Q: The target is a nuclear transport factor 2 family protein from Hymenobacter.

Target sequence: MSTSYAFDTRQLVKQYLHALMARDVPALLACFADTVDWDIPGAQELAPWLGPRRTRNEIEEFYAQLFQQTEPVTAQLDYLLVDGPVAVVTGSFSTIMTRTGRLFSSRLCMQIVFEADKITHYRLLEDTLALARALEARPATSDRLEM

Starting nanobody, numbered sequentially along the chain: EVQLQASGGGLVQAGGSLRLSCAASGRTFSDYLMAWFRQAPGKEREFVTAISGDGRTRSYTDSVKGRFTISRDNAKNTVYLEMNSLKPEDTAVYYCATHRQYWTDDGLLPLELGYWGQGTQVTVSS

Here is the predicted structure of the unmutated complex.
């Protein structure tokens, strides 16, 4: 909670979200510092793009996998809350998991901290059980003979 | 301005088939995902199926997989839903939808299904 922070956190987050929705990898990477305290928790054995990352190259690999593994259907921002260099984004989304053809729908909470105009801390919380179920090879109704 | 016209609904007996169409006007749709949703009386609108703009990625909700097939004809800006082995629980109004990409300086709506057809009623009797 630094009162000396001189950058417009809201505009920086909007720039990041615009790059994310455009799937613009160079613009996305430009938002991050060289080293980032990054974590998106979840079942890494099913979704290897999840988990901690640190360097800009590791973040690039995350977006490459994310964009290969997902086809977005919806994304809605509910709130963007800002306190100095800290932002919290809440909302919801749905995406097709390309490996299984299943729709993954989740609420999200994204926590971002800036130093100057670069992201140095990144957390995205989502429904990890829903994601794991969307990535399983066996749909809930696949063994039923009534189909 | 994008407009979606859904058609092809009707009354069929259980086990029957229907083919729904969703014709789009206003823009070339080869870059845009198209989706079908349905809403039964007293229930929330639910996802049924979607097809990516190039047609290479398709998604189906579990209850329709194997019975419904989505396809698209981008030259006609039309998406089709072949519905086979219909069940009474498939009874609903079926809506097609596509993305409306819209940015404001507020950053509030980064991706939504902002264009919807009026819907077409499918009724499956036992």
């Amino acid at each position: 909670m630094s009162t000396s922070y001189a950058f417009d956190t809201r505009q920086l987050v909007k720039q990041y979200l615009h790059a994310l929705m455009a799937r613009d990898v160079p613009a996305l990477l430009a938002c991050f510092a060289d080293t980032v305290d990054w974590d998106i928790p979840g079942a890494q054995e099913l979704a290897p793009w999840l988990g901690p990352r640190r360097t800009r190259n590791e973040i690039e690999e995350f977006y490459a996998q994310l964009f290969q593994q997902t086809e977005p259907v919806t994304a809605q921002l509910d709130y963007l809350l800002v306190d100095g260099p800290v932002a919290v984004v809440t909302g919801s989304f749905s995406t097709i998991m390309t490996r299984t053809g299943r729709l993954f729908s989740s609420r999200l909470c994204m926590q971002i901290v800036f130093e100057a105009d670069k992201i140095t801390h990144y957390r995205l919380l989502e429904d990890t059980l829903a994601l794991a179920r969307a990535l399983e090879a066996r749909p809930a109704t696949s063994d039923r003979l009534e189909m | 301005e994008v407009q979606l016209q859904a058609s092809g609904g009707g009354l069929v007996q259980a086990g029957g088939s229907l083919r729904l169409s969703c014709a789009a006007s206003g823009r070339t749709f080869s870059d845009y995902l198209m989706a079908w949703f349905r809403q039964a009386p007293g229930k929330e609108r639910e996802f049924v199926t979607a097809i990516s703009g190039d047609g290479r990625t398709r998604s189906y909700t579990d209850s329709v997989k194997g019975r419904f097939t989505i396809s698209r004809d981008n030259a006609k800006n039309t998406v089709y839903l072949e519905m086979n082995s219909l069940k009474p629980e498939d009874t609903a109004v079926y809506y097609c939808a596509t993305h409306r990409q819209y940015w404001t300086d507020d950053g509030l709506l980064p991706l939504e299904l902002g264009y919807w057809g009026q819907g077409t009623q499918v009724t499956v009797s036992s």

A: All the structures and outcomes here are model predictions, not experimental results.

Q: Is there any binding benefit from L33Y/D105M?

A: None. The pair is predicted to be a large liability. Binder Leu33, in CDR1, rests against target Val73, while Asp105, in CDR3, has no stable partner. The mutant cannot be placed reliably on the target. A bulkier tyrosine may crowd Val73, but neither mutation is tested alone.

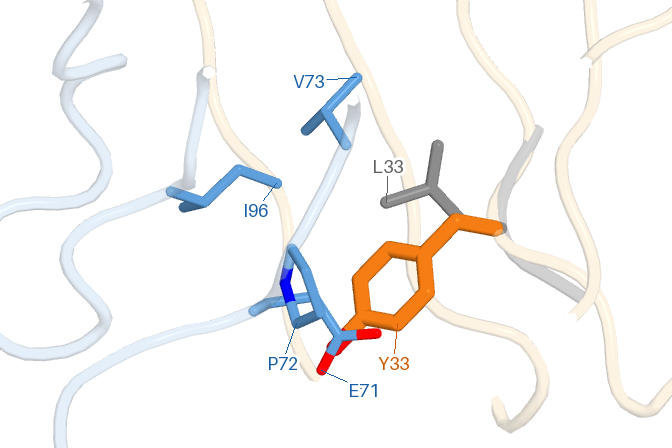
L33Y laid onto the starting pose near target Glu71, Pro72, Val73 and Ile96, with the old side chain gray, the new one orange and target residues blue. Dashes in these pictures mark polar contacts in a single prediction; only those that persist from model to model count as bonds in the text.

Q: Is H99R an improvement or a regression over the reference, the best design so far?

A: A predicted regression. Binder His99, in CDR3, lies against target Val73 and hydrogen-bonds to its backbone. With arginine, the binding mode becomes uncertain. A compact ring probably suits this strand better than a long, charged chain.

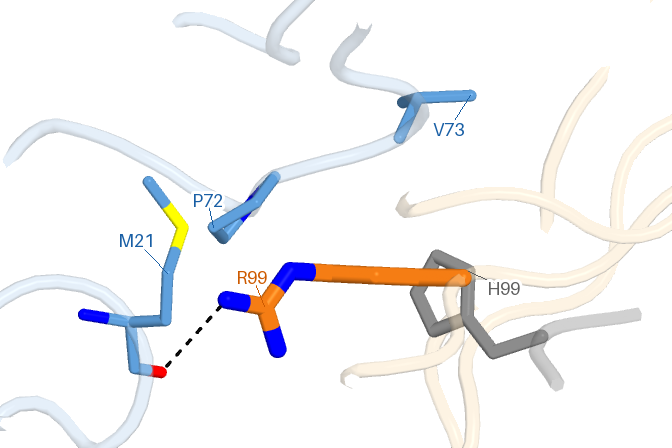
H99R beside target Met21, Pro72 and Val73.

Q: Could R58S/H99R boost binding?

A: No, it likely reduces binding sharply, and the modelled placement is again unreliable. Besides replacing His99, it shortens binder Arg58, a CDR2 residue that only grazes target Gly101. The drop exceeds that of H99R alone, suggesting that serine adds a cost which so faint a contact does not explain.

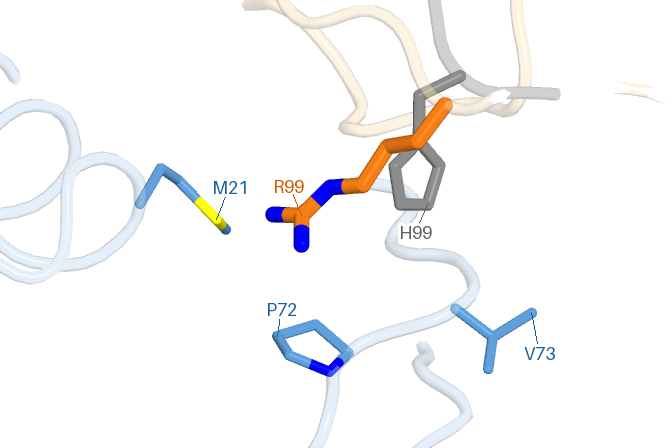
The H99R mutation of R58S/H99R, with target Met21, Pro72 and Val73.

Q: Does binding gain anything from Y102S/P110N?

A: Yes, a predicted benefit, and this mutant becomes the reference. Both positions are in CDR3. Residue 102 has no lasting target contact before or after, and Asn110 brushes target Ala75 and Gln76, where proline brushed only Ala75.

The larger changes lie elsewhere, as the pose shifts. Binder Leu108 reaches target Asp78 and Tyr79, and His99 gains a hydrogen bond to the backbone of target Pro72. Binder Phe47, Leu111 and Leu113 lose contact with target Leu103, Pro72 and Thr74, respectively. Removing proline may let the loop settle along the strand, though either mutation could be responsible.

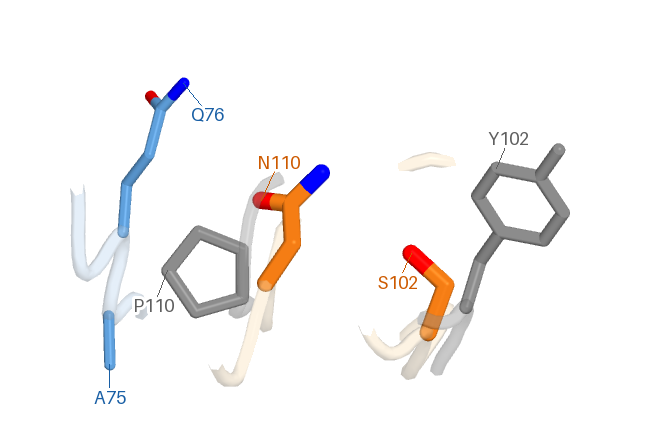
Y102S/P110N near target Ala75 and Gln76, with the old binder laid onto the new pose.

Q: Is E112S a step forward or back?

A: Neither; it is predicted to perform on par, so the reference stays. Binder Glu112, in CDR3, just skims target Thr74, and serine makes no consistent contact. The glutamate seems to contribute little.

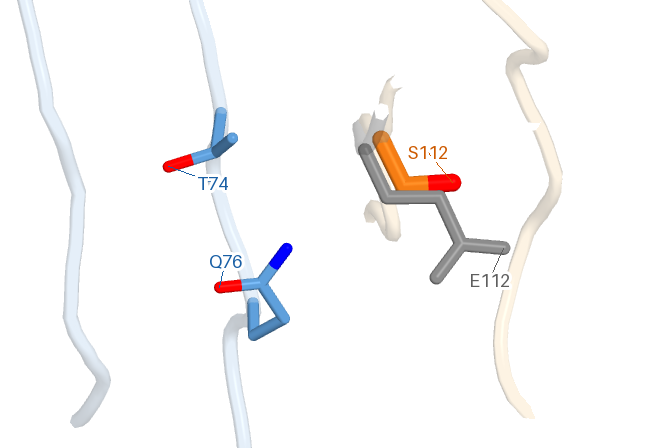
E112S near target Thr74 and Gln76.

Q: Could R58S/L108P strengthen binding?

A: No, it likely weakens binding greatly. Binder Leu108 covers the target strand from Leu77 to Leu80, whereas proline has no stable contact there. Ser58 also gives up the light touch on target Gly101. The pose moves, with binder His99 losing its Pro72 hydrogen bond and Val73 packing, and binder Leu109 leaving target Met21. Proline has less reach than leucine and restricts the backbone, a plausible cause, but R58S may share the blame.

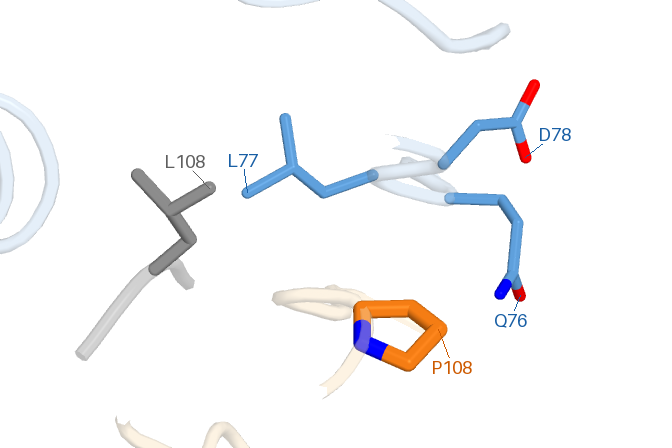
The L108P mutation near target Gln76, Leu77 and Asp78, with the old binder laid onto the new pose.

Q: Is there any benefit from L111T?

A: None. It is a predicted liability. Binder Leu111, in CDR3, sits against target Thr74 and Ala75 and makes a backbone-to-backbone hydrogen bond with Ala75. Threonine keeps the bond but loses the packing.

In the altered pose, binder Phe47 meets target Ile96, and Asn110 contacts target Gln76 and bonds to the Leu77 backbone. However, CDR2 loses contacts with target Glu71, Thr98 and Gly101. Backbone pairing apparently needs the support of a larger nonpolar side chain here.

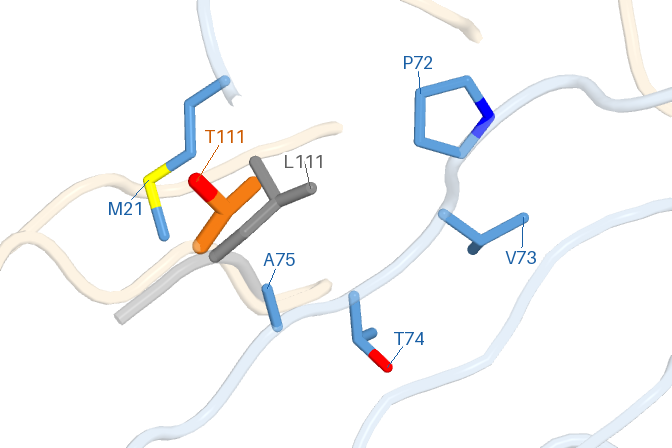
L111T with target Met21 and the stretch from Pro72 to Ala75.

Q: Is S59N an improvement or a regression?

A: A predicted regression. Binder Ser59, in CDR2, nestles against target Ile96 and Gly101 and hydrogen-bonds to the Gly101 backbone. Asparagine instead bonds to target Glu71 and lies against Glu71 and Thr98.

The binder repositions, bringing Phe47 onto target Ile96 and parting its Lys65 from the like-charged target Arg102. But binder Ser52 leaves target Glu71, and His99 loses its packing on Val73. The original niche probably needs a very small side chain.

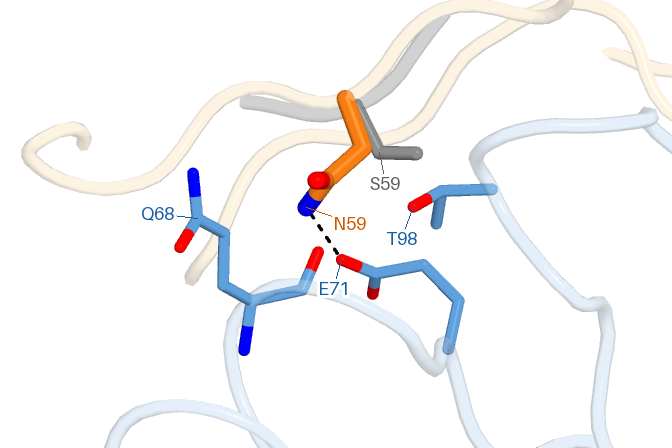
S59N near target Gln68, Glu71 and Thr98, with the old binder laid onto the new pose.

Q: Could L113F boost affinity?

A: Yes, it likely does, and this mutant is the new reference. Binder Leu113, in CDR3, contacts target Val73, while phenylalanine spans both Val73 and Thr74. The broad ring plausibly covers more of the strand.

Binder Phe47, in the framework, also regains target Leu103, Leu109 reaches target Ala75, and Asp105 forms a backbone hydrogen bond with target Lys14. His99 gives up its bond to Pro72.

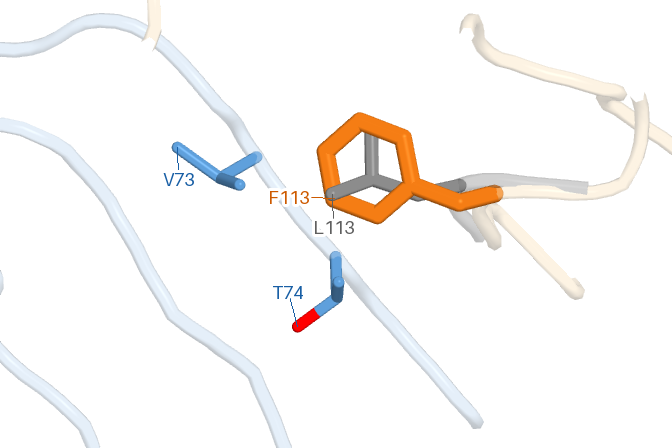
L113F with target Val73 and Thr74.

Q: Any binding benefit from R58P/D105K?

A: None; the prediction marks it as a liability. Binder Pro58 grazes target Ile96 and Gly101 just as arginine does, but Lys105 loses the bond that aspartate makes with target Lys14. A positive charge near that lysine may be unwelcome, or proline may strain CDR2. This mutant cannot separate the two.

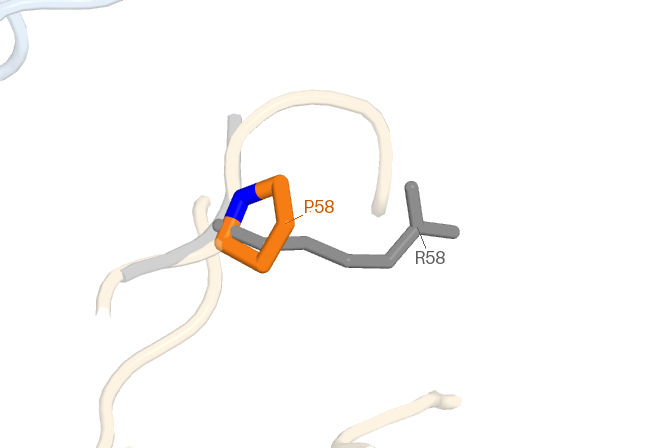
The R58P mutation, with no target residue close enough to be drawn.

Q: Does D31T/R58T improve on the reference or fall behind it?

A: Neither; it is computed to be on par, and is not kept. Binder position 31, in CDR1, has no settled contact either way, and Thr58 retains the faint touch on target Ile96 and Gly101. Arginine therefore seems dispensable at 58. The bond between binder Asp105 and target Lys14 disappears with no evident cost, so losing it probably does not explain the previous result by itself.

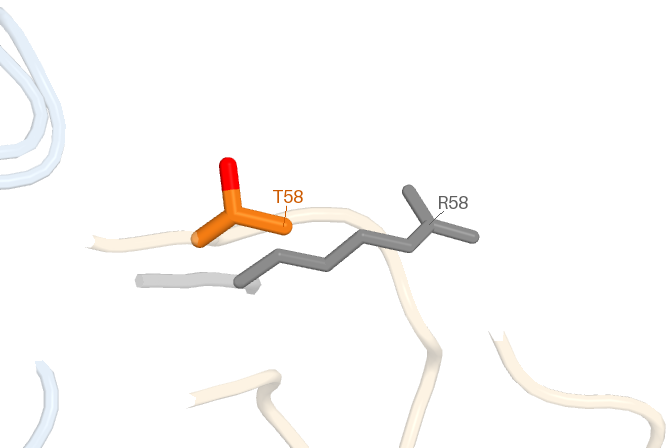
The R58T mutation, with no target residue near enough to show.

Q: Could L109F tighten binding?

A: Yes, it likely does, and it is carried forward as the reference. At this CDR3 position, both leucine and phenylalanine contact target Met21, Ala75 and Leu77 and pair with the Leu77 backbone. Since the partners are unchanged, the reason is an inference: the larger ring may better fill the nonpolar space between the Met21 helix and the strand.

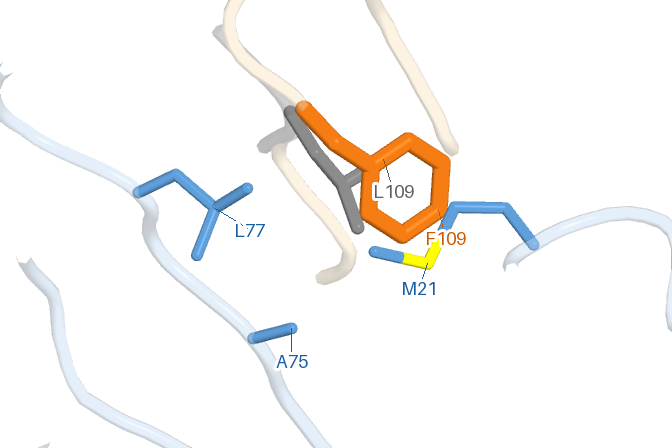
L109F among target Met21, Ala75 and Leu77.

Q: Is there a benefit from D105E/F109L?

A: None. It is a predicted liability. Binder Glu105 makes a backbone hydrogen bond with target Lys14, which aspartate only skims in the current reference. Leu109 keeps the same partners as phenylalanine. Undoing the previous gain could account for the decline, and the added bond does not rescue it.

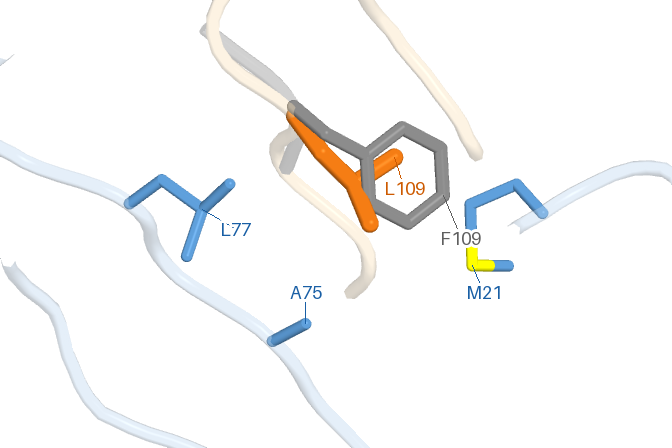
The F109L mutation with target Met21, Ala75 and Leu77.

Q: Is D106L/L111E an improvement or a regression?

A: A large predicted regression, with no dependable pose. Binder Asp106, in CDR3, lightly touches target Arg10, Lys14 and Leu80. Leu111 lies against target Pro72, Thr74 and Ala75, with backbone hydrogen bonds to Ala75 and Gln76. Burying a glutamate there would be costly, in keeping with the threonine result. Removing an acid near two positive side chains could hurt as well.

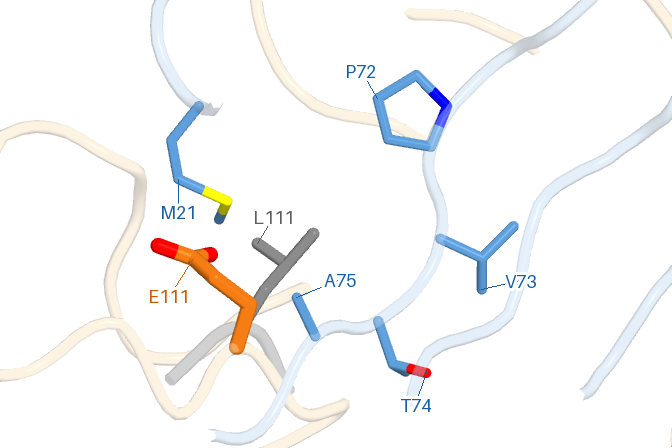
The L111E mutation beside target Met21 and Pro72 through Ala75.

Q: Could A50D/R58I boost binding?

A: No, it likely cuts binding severely, and the mutant has no trustworthy placement. In the reference, binder Ala50, in CDR2, is in glancing contact with target Ile96, as is Arg58 with Ile96 and Gly101. Aspartate would put a charge beside a hydrophobic residue, which may be the problem, though its effect cannot be separated from that of R58I.

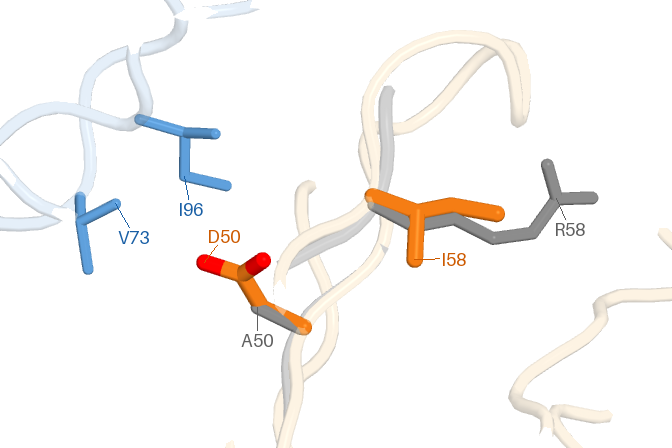
A50D/R58I laid onto the reference pose, near target Val73 and Ile96.

Q: Which design comes out best overall?

A: The one carrying Y102S/L109F/P110N/L113F. It is predicted to bind far better than the start, with a confidently modelled interface.

Final sequence: EVQLQASGGGLVQAGGSLRLSCAASGRTFSDYLMAWFRQAPGKEREFVTAISGDGRTRSYTDSVKGRFTISRDNAKNTVYLEMNSLKPEDTAVYYCATHRQSWTDDGLFNLEFGYWGQGTQVTVSS

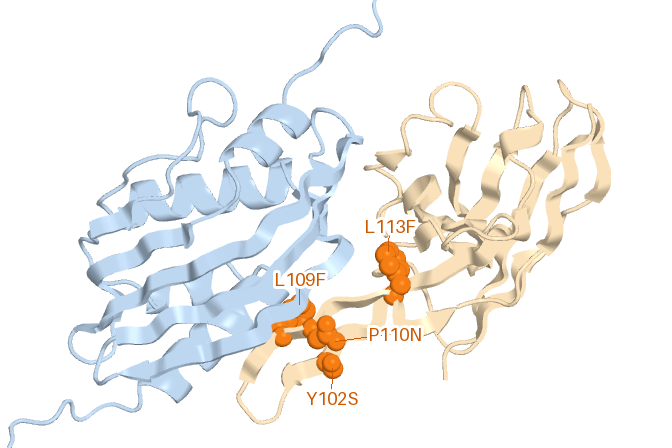
The whole final complex, with the target pale blue, the binder pale orange and the side chains that differ from the start as orange spheres.

Q: What does this target want from a binder?

A: The predictions favor a CDR3 that runs along the target strand from Pro72 to Leu80, pairing with its backbone and covering it with nonpolar side chains. That means leucine at binder positions 108 and 111, and phenylalanine over leucine at 109 and 113. Binder His99 supplies a compact hydrogen-bonding partner for target Val73, and Trp103, never varied, covers target Leu17, His18 and Met21. Ser102 and Asn110 are favored as a pair.

At the second patch, the predictions favor a small serine at binder position 59, against target Ile96 and the Gly101 backbone. Binder Ser52 meets target Glu71, Thr57 contacts Glu71, Ile96 and Thr98, and Phe47 rests on Leu103. Binder positions 31 and 112 tolerate the substitutions tried, and 58 accepts threonine.

The predictions disfavor arginine at 99, asparagine at 59 and polar replacements at 111. Tyrosine at 33, aspartate at 50, serine at 58 and proline at 108 are also suspect, although each appears only alongside another mutation.